How does a binder grip a patch of β-sheet where greasy side chains lie beside a charged carboxylate? The first favor burial, while the second is costly to take out of water without a polar partner. That is the problem posed by our target, a HicB-family predicted nuclease of the RNase H fold from Anaerovibrio lipolyticus. Every structure and effect I describe is a model's prediction, plausible but unverified by measurement.

Here is the target: MEKTLEYYMELDYPVELSKIKPEDGGGFFVYVPLLPGCMSDGDTLEEAYSNIEEAKKEWFSSMIERKMEIPEPTSMR

And here is the starting nanobody: DVQLQASGGGSVQAGGSLRLSCVASQNISDFLAMGWYRQVPGSQRERVALIHEEYAQSAGSVEGRFTISRDNAKNSIYLQMNNLKPEDSAVYYCRAITTSSYWGQGTQVTVSS

Predicted structure:
């Protein structure tokens, strides 16, 4: 049974956020360690989370189209 | 402090290409990330591309047309801009991200139809 974009979007991938000092314009750099190249930024925390969700969709869609294996987070039942 | 010097902007006809360069004053292998952003007067600065370690990503609005790359030996990142459109006209800024953020002075790109 083929795993879909919706399947991967429902998994709990850890996200790494780095806050940028306010005196340097502030904002956040954000990436998904398990998904190499899946990264984004945002001016607020809400924007950063929204943007990384969109980056995940693009990342998964590319891998599914290319029939490449997608890493999954640590399995829980 | 990190100093960033951006160059390579200019005027070009639609469909043309430009390559932007950004040279850092320090070893870029130590940075968390680097990127290119653009801004049109009266609008918010828009992310164009990011590079983290060896992984590169371009924003959806320029996907397939712009490619960011890095050369650690030259402490430089680049933006290869192909199939340029008038809506790509903006000031392009390079950025280095550590625990802080550093910006270059920007380079103007003007695309005429």
């Amino acid at each position: 049974m083929e795993k879909t974009l919706e399947y991967y979007m429902e998994l709990d991938y850890p996200v790494e956020l780095s806050k940028i000092k306010p005196e340097d314009g502030g904002g956040f750099f954000v990436y998904v360690p398990l998904l190499p190249g899946c990264m984004s930024d945002g001016d607020t925390l809400e924007e950063a989370y929204s943007n990384i969700e969109e980056a995940k969709k693009e990342w998964f869609s590319s891998m599914i189209e290319r029939k490449m294996e997608i890493p999954e987070p640590t399995s829980m039942r | 402090d990190v100093q960033l010097q951006a160059s390579g902007g200019g005027s070009v006809q639609a469909g043309g290409s430009l390559r932007l360069s950004c040279v850092a004053s320090q070893n870029i292998s130590d940075f968390l990330a680097m990127g290119w952003y653009r801004q049109v007067p009266g609008s918010q600065r828009e992310r164009v591309a990011l590079i983290h370690e060896e992984y590169a990503q371009s924003a959806g609005s320029v996907e397939g047309r712009f490619t960011i790359s890095r050369d650690n030996a030259k402490n430089s990142i680049y933006l290869q801009m192909n199939n340029l459109k008038p809506e790509d006209s903006a000031v392009y800024y390079c950025r280095a991200i550590t625990t802080s953020s550093y910006w270059g002075q920007g380079t103007q790109v003007t695309v005429s139809s």

Numbering is sequential along each chain, not by antibody convention. The nanobody's Leu32, Ala33, His52 and Ile97 surround target Phe29, its CDR2 covers target Met39, and its Tyr37, Arg47 and Arg95 engage target Asp41. Each round makes substitutions in the best nanobody so far, which I call the template.

We begin with Ser101→Arg in CDR3, which in silico should lower affinity for the target. The serine only grazes target Ile20 and Asp24, and with arginine the model finds no reliable binding arrangement. A nearby acid is apparently not enough to accommodate it.

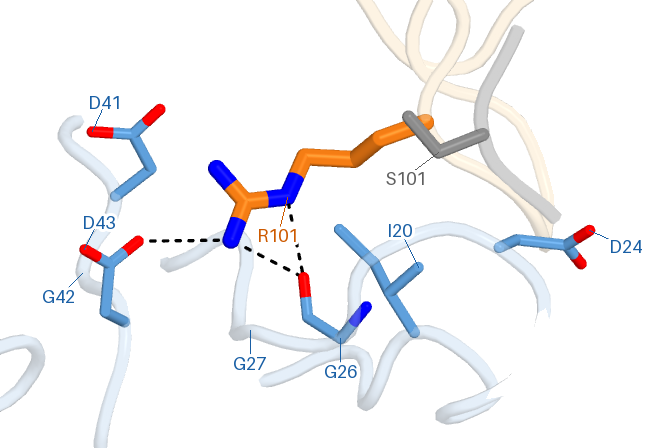
Ser101→Arg, with the old side chain gray, the new one orange, and target residues including Ile20 and Asp24 blue. In every panel, a dashed line is a polar contact in that particular model; the text counts only contacts that most of the models share.

Round two is Gln57→Tyr in CDR2, and the variant's predicted affinity increases greatly. Glutamine rests on target Met39 and hydrogen-bonds to its backbone. Tyrosine gives up that bond but keeps the packing, so I infer that a flat ring suits the polarizable methionine better. This becomes the template.

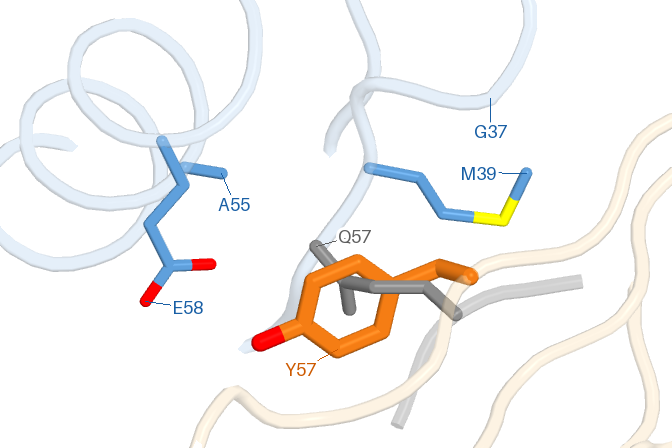
Gln57→Tyr beside target Gly37, Met39 and Glu58.

Introduced into that template, Leu32→Tyr, Tyr55→Phe, Ala56→Gly and Ile97→Leu produce a large loss in computed binding. The original residues span all three CDRs, meeting target Phe29, Pro36 and Ile20, with Ala56 scarcely involved. The variant cannot be placed with confidence, and we cannot single out a cause.

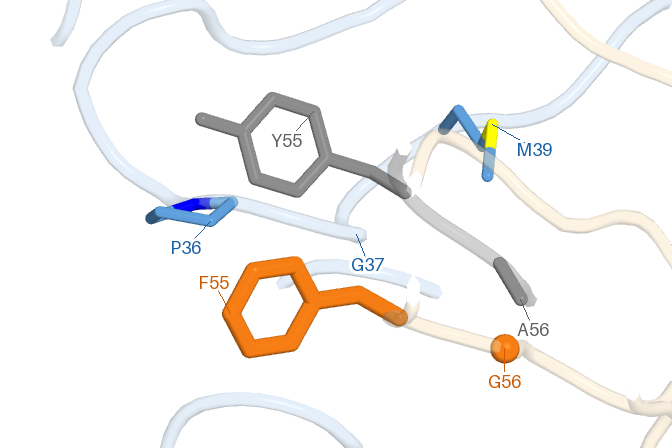
Tyr55→Phe and Ala56→Gly near target Pro36, Gly37 and Met39.

In the variant with Leu50→Lys and Ile51→Val, both in CDR2, the modelled interaction is greatly weakened. Leu50 lies against target Met39 and Ser40, whereas Ile51 only brushes the methionine. No dependable complex emerges. Burying lysine's charge is a plausible cost, although the pair is tested together.

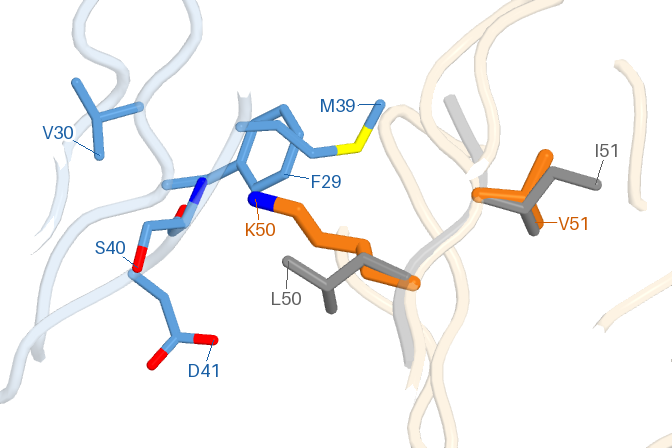
Leu50→Lys and Ile51→Val, laid onto the template's pose, by target Phe29, Met39 and Ser40.

Round five, Ile51→Trp, should not appreciably alter affinity in silico. Either side chain makes only glancing contact with target Met39, so the added bulk seems to buy nothing. The template keeps isoleucine.

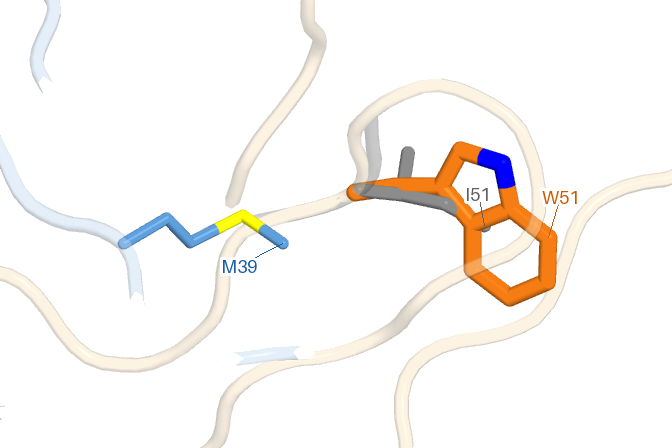
Ile51→Trp with target Met39.

With Ile51→Phe, Tyr55→Gln, Ala56→Met and Ser101→Ala, predicted affinity decreases sharply. In the template, Tyr55 leans on target Pro36 and Ser101 now rests on target Ile20, while the other two hardly reach the surface. The variant's placement is too uncertain for contacts to explain the loss.

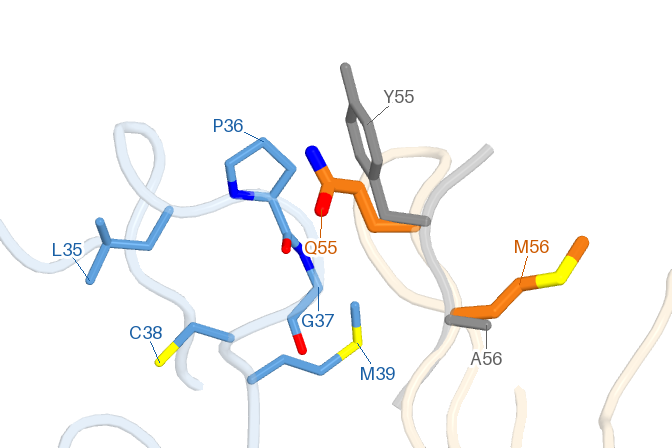
Tyr55→Gln and Ala56→Met, overlaid on the template's pose, near target Pro36, Gly37 and Met39.

In round seven, Leu50→Met, His52→Met, Tyr55→Gln and Ile97→Phe produce a large loss in expected binding. Yet all four keep their partners. Met50 also reaches target Phe29, Gln55 hydrogen-bonds to the backbone of target Gly37, and Phe97 meets target Asp41, against which framework Arg47 stops packing. These contacts do not readily explain the drop, a reminder that touching more need not mean fitting better.

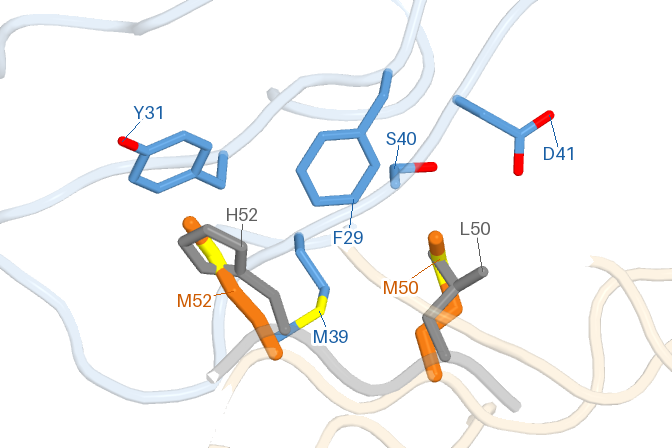
Leu50→Met and His52→Met beside target Phe29, Tyr31 and Met39.

In the variant combining Ile51→Leu, Tyr55→Trp, Tyr57→Leu and Arg95→Lys, the computed interaction is much weaker, and no convincing complex forms. The two tyrosines had covered target Pro36 and Met39, while Arg95, in CDR3, only skims the target in this template. Losing the ring gained in round two may contribute.

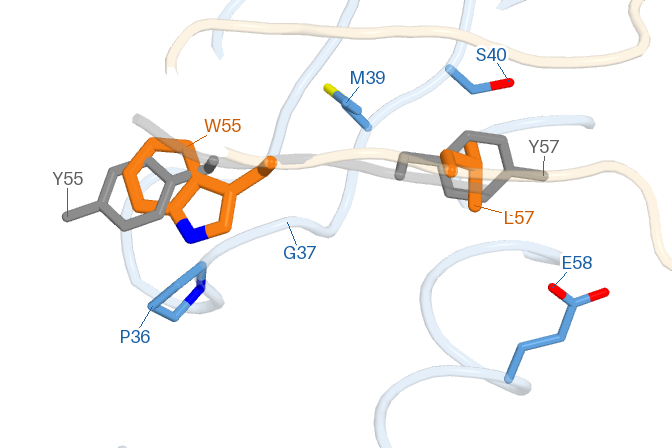
Tyr55→Trp and Tyr57→Leu near target Pro36, Met39 and Glu58.

Round nine pairs Ser100→Lys with Ser101→Pro in CDR3, which in silico should lower affinity substantially. Ser100 had hydrogen-bonded to target Asp24, and Ser101 had leaned on target Ile20. Lysine might reach the acid and proline might distort the loop, but we have no trustworthy structure to check either idea.

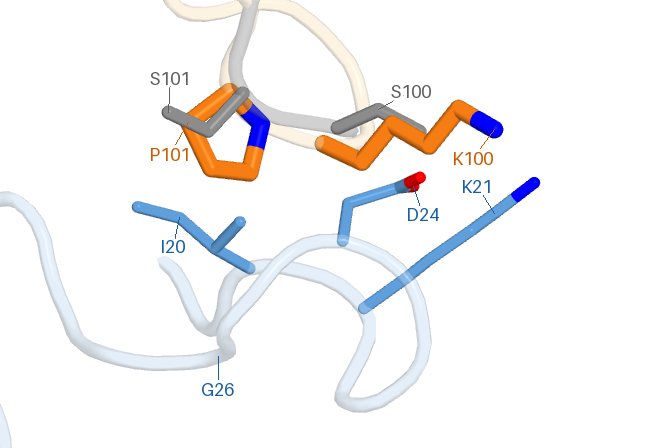
Ser100→Lys and Ser101→Pro, laid onto the template's pose, by target Ile20, Lys21 and Asp24.

Next come Tyr55→Phe and Ile97→Trp, and this variant's predicted affinity increases. Phe55 still sits on target Pro36 without the hydroxyl. In CDR3, Trp97 keeps isoleucine's contacts with target Ile20 and Phe29 and extends to target Gly27, Phe28 and Asp41.

The loop's hydrogen bonds shift too. Those from Thr99 to target Lys21 and Ser100 to target Asp24 disappear, while Arg95 finds the backbone of target Gly26 and Ser101 pairs backbone to backbone with target Asp24. The broad indole may fill this surface better, though its effect is not isolated. Both substitutions enter the template.

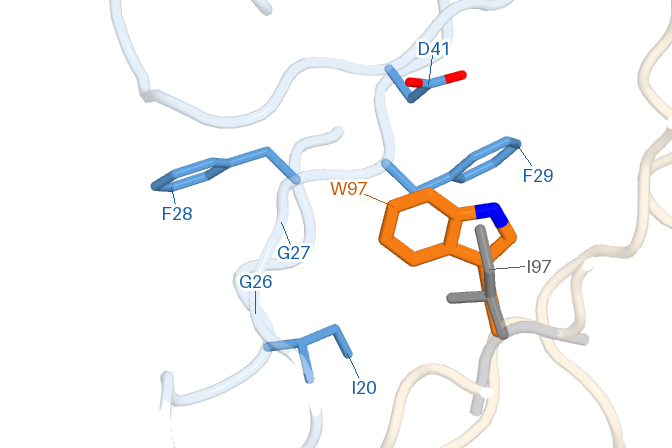
Ile97→Trp among target Ile20, Gly27, Phe28, Phe29 and Asp41.

Introduced into the new template, Leu32→His in CDR1 produces a large loss in modelled binding. Leucine lies against target Phe29, and histidine leaves the complex without a well-defined arrangement. That aromatic ring probably prefers a nonpolar neighbor here, which would also fit the tyrosine in round three.

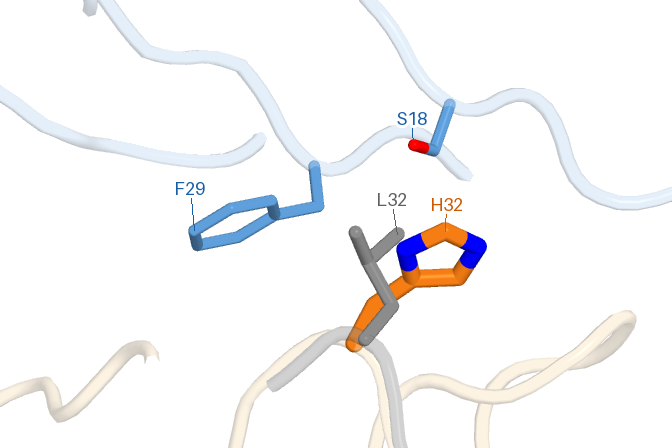
Leu32→His beside target Ser18 and Phe29.

In the Arg95→Phe and Ser101→Tyr variant, the predicted interaction is severely weakened. The template's Arg95 forms a salt bridge with target Asp41 as well as its bond to target Gly26, and phenylalanine can do neither. Tyrosine may also crowd the spot where Ser101 meets target Ile20, Asp24 and Gly25. Without a reliable structure, both remain inferences.

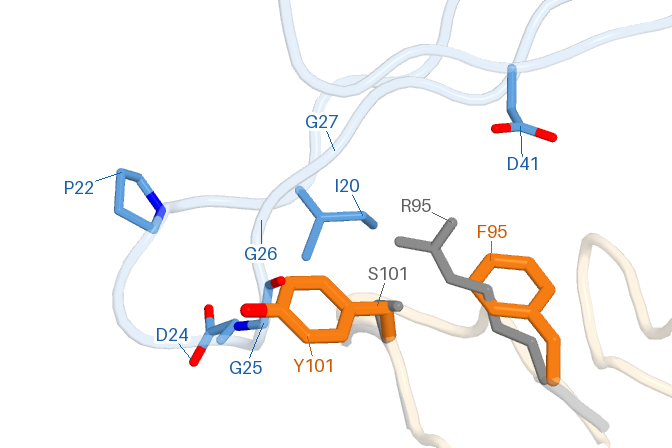
Arg95→Phe and Ser101→Tyr, overlaid on the template's pose, near target Asp24, Gly26 and Asp41.

Round thirteen, Tyr57→Leu with Ser100→Met, should lower affinity markedly in silico. Leu57 still touches target Met39, but Met100 largely lets go of target Asp24. CDR2 gains some packing elsewhere, while Arg47 loses a hydrogen bond to the backbone of target Asp41. Either substitution could be responsible.

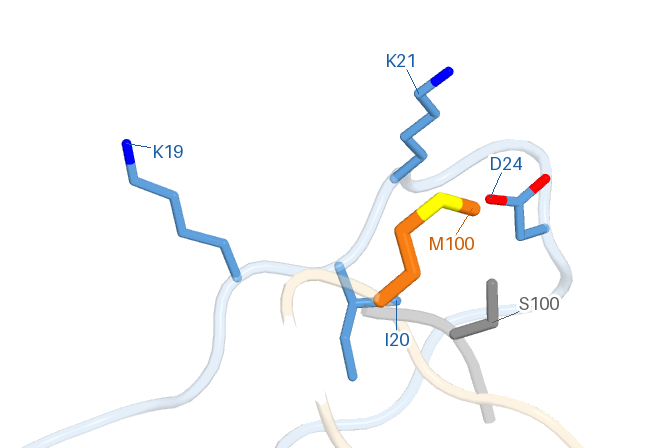
Ser100→Met near target Lys19, Lys21 and Asp24.

With Tyr57→Trp alone, computed affinity decreases steeply. Tyrosine sits on target Met39, whereas the tryptophan variant has no dependable placement. Being aromatic is evidently insufficient, and the larger ring may simply not fit.

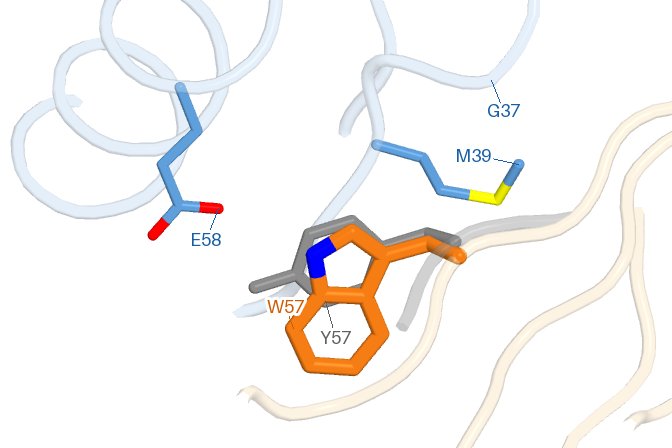
Tyr57→Trp beside target Gly37, Met39 and Glu58.

Introduced together, Glu53→Lys, Trp97→Ile, Thr98→Ser and Thr99→Asp produce a loss in predicted binding. Positions 53 and 98 make little or no contact before or after. Asp99 gains a salt bridge and a backbone hydrogen bond with target Lys21, and Ser100 regains its bond to target Asp24. But Ile97 retreats to target Ile20 and Phe29, and the bonds acquired in round ten vanish. This supports a role for tryptophan without proving it, and the template stands.

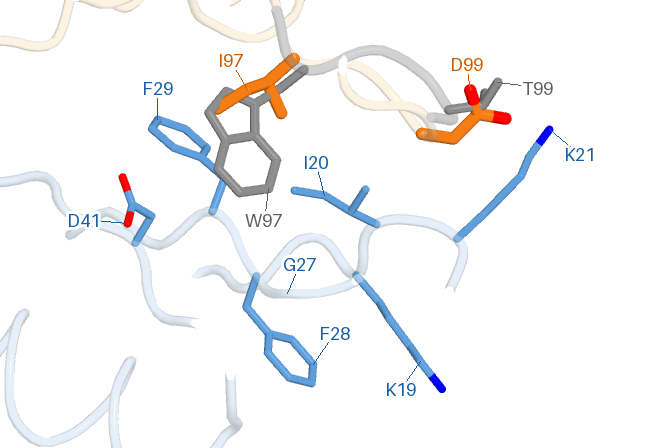
Trp97→Ile and Thr99→Asp among target Ile20, Lys21, Phe29 and Asp41.

In the variant with His52→Arg, Phe55→Leu, Thr99→Ala and Ser100→Ala, the modelled interaction is strengthened. Each keeps its predecessor's partners: Arg52 spans target Phe29, Tyr31 and Met39, Leu55 covers target Pro36, Ala100 meets target Asp24, and Ala99 stays peripheral. Elsewhere, Leu50 reaches target Phe29 and Tyr57 hydrogen-bonds to target Glu58. Arginine's flat, charged tip may suit the aromatic rings, but the credit belongs to the set, and all four are kept.

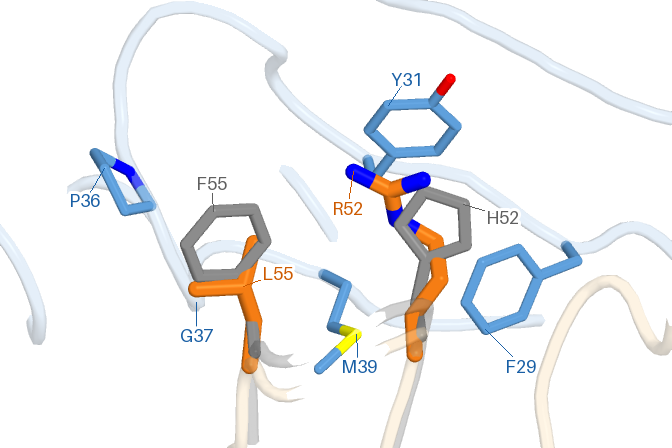
His52→Arg and Phe55→Leu beside target Phe29, Tyr31, Pro36 and Met39.

The best design overall therefore carries Arg52, Leu55, Tyr57, Trp97, Ala99 and Ala100, and is predicted to bind far better than the starting nanobody.

Here is its sequence: DVQLQASGGGSVQAGGSLRLSCVASQNISDFLAMGWYRQVPGSQRERVALIREELAYSAGSVEGRFTISRDNAKNSIYLQMNNLKPEDSAVYYCRAWTAASYWGQGTQVTVSS

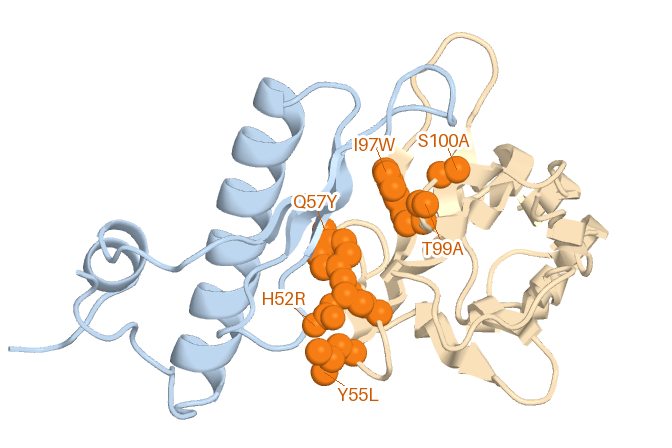
The whole final complex, with the target pale blue, the binder pale orange, and side chains that differ from the start as orange spheres.

So what does this target want? The predictions favor nonpolar cover for target Phe29 and Met39, supplied by the binder's Leu32, Ala33, Leu50 and a broad Trp97, with Arg52 alongside and Leu55 on target Pro36. The clearest single preference is tyrosine at binder position 57, offering a ring to target Met39 and, in the final design, a hydroxyl to target Glu58. Target Asp41 keeps its polar partners, the binder's Tyr37, Arg47 and Arg95, and small residues are favored at binder positions 100 and 101.

The predictions argue against histidine at 32, tryptophan at 57 and arginine at 101, and, less directly, against a charge at 50, leucine at 57 or replacing Arg95. They favor side chains matched to the site in size and polarity over those that merely add contacts.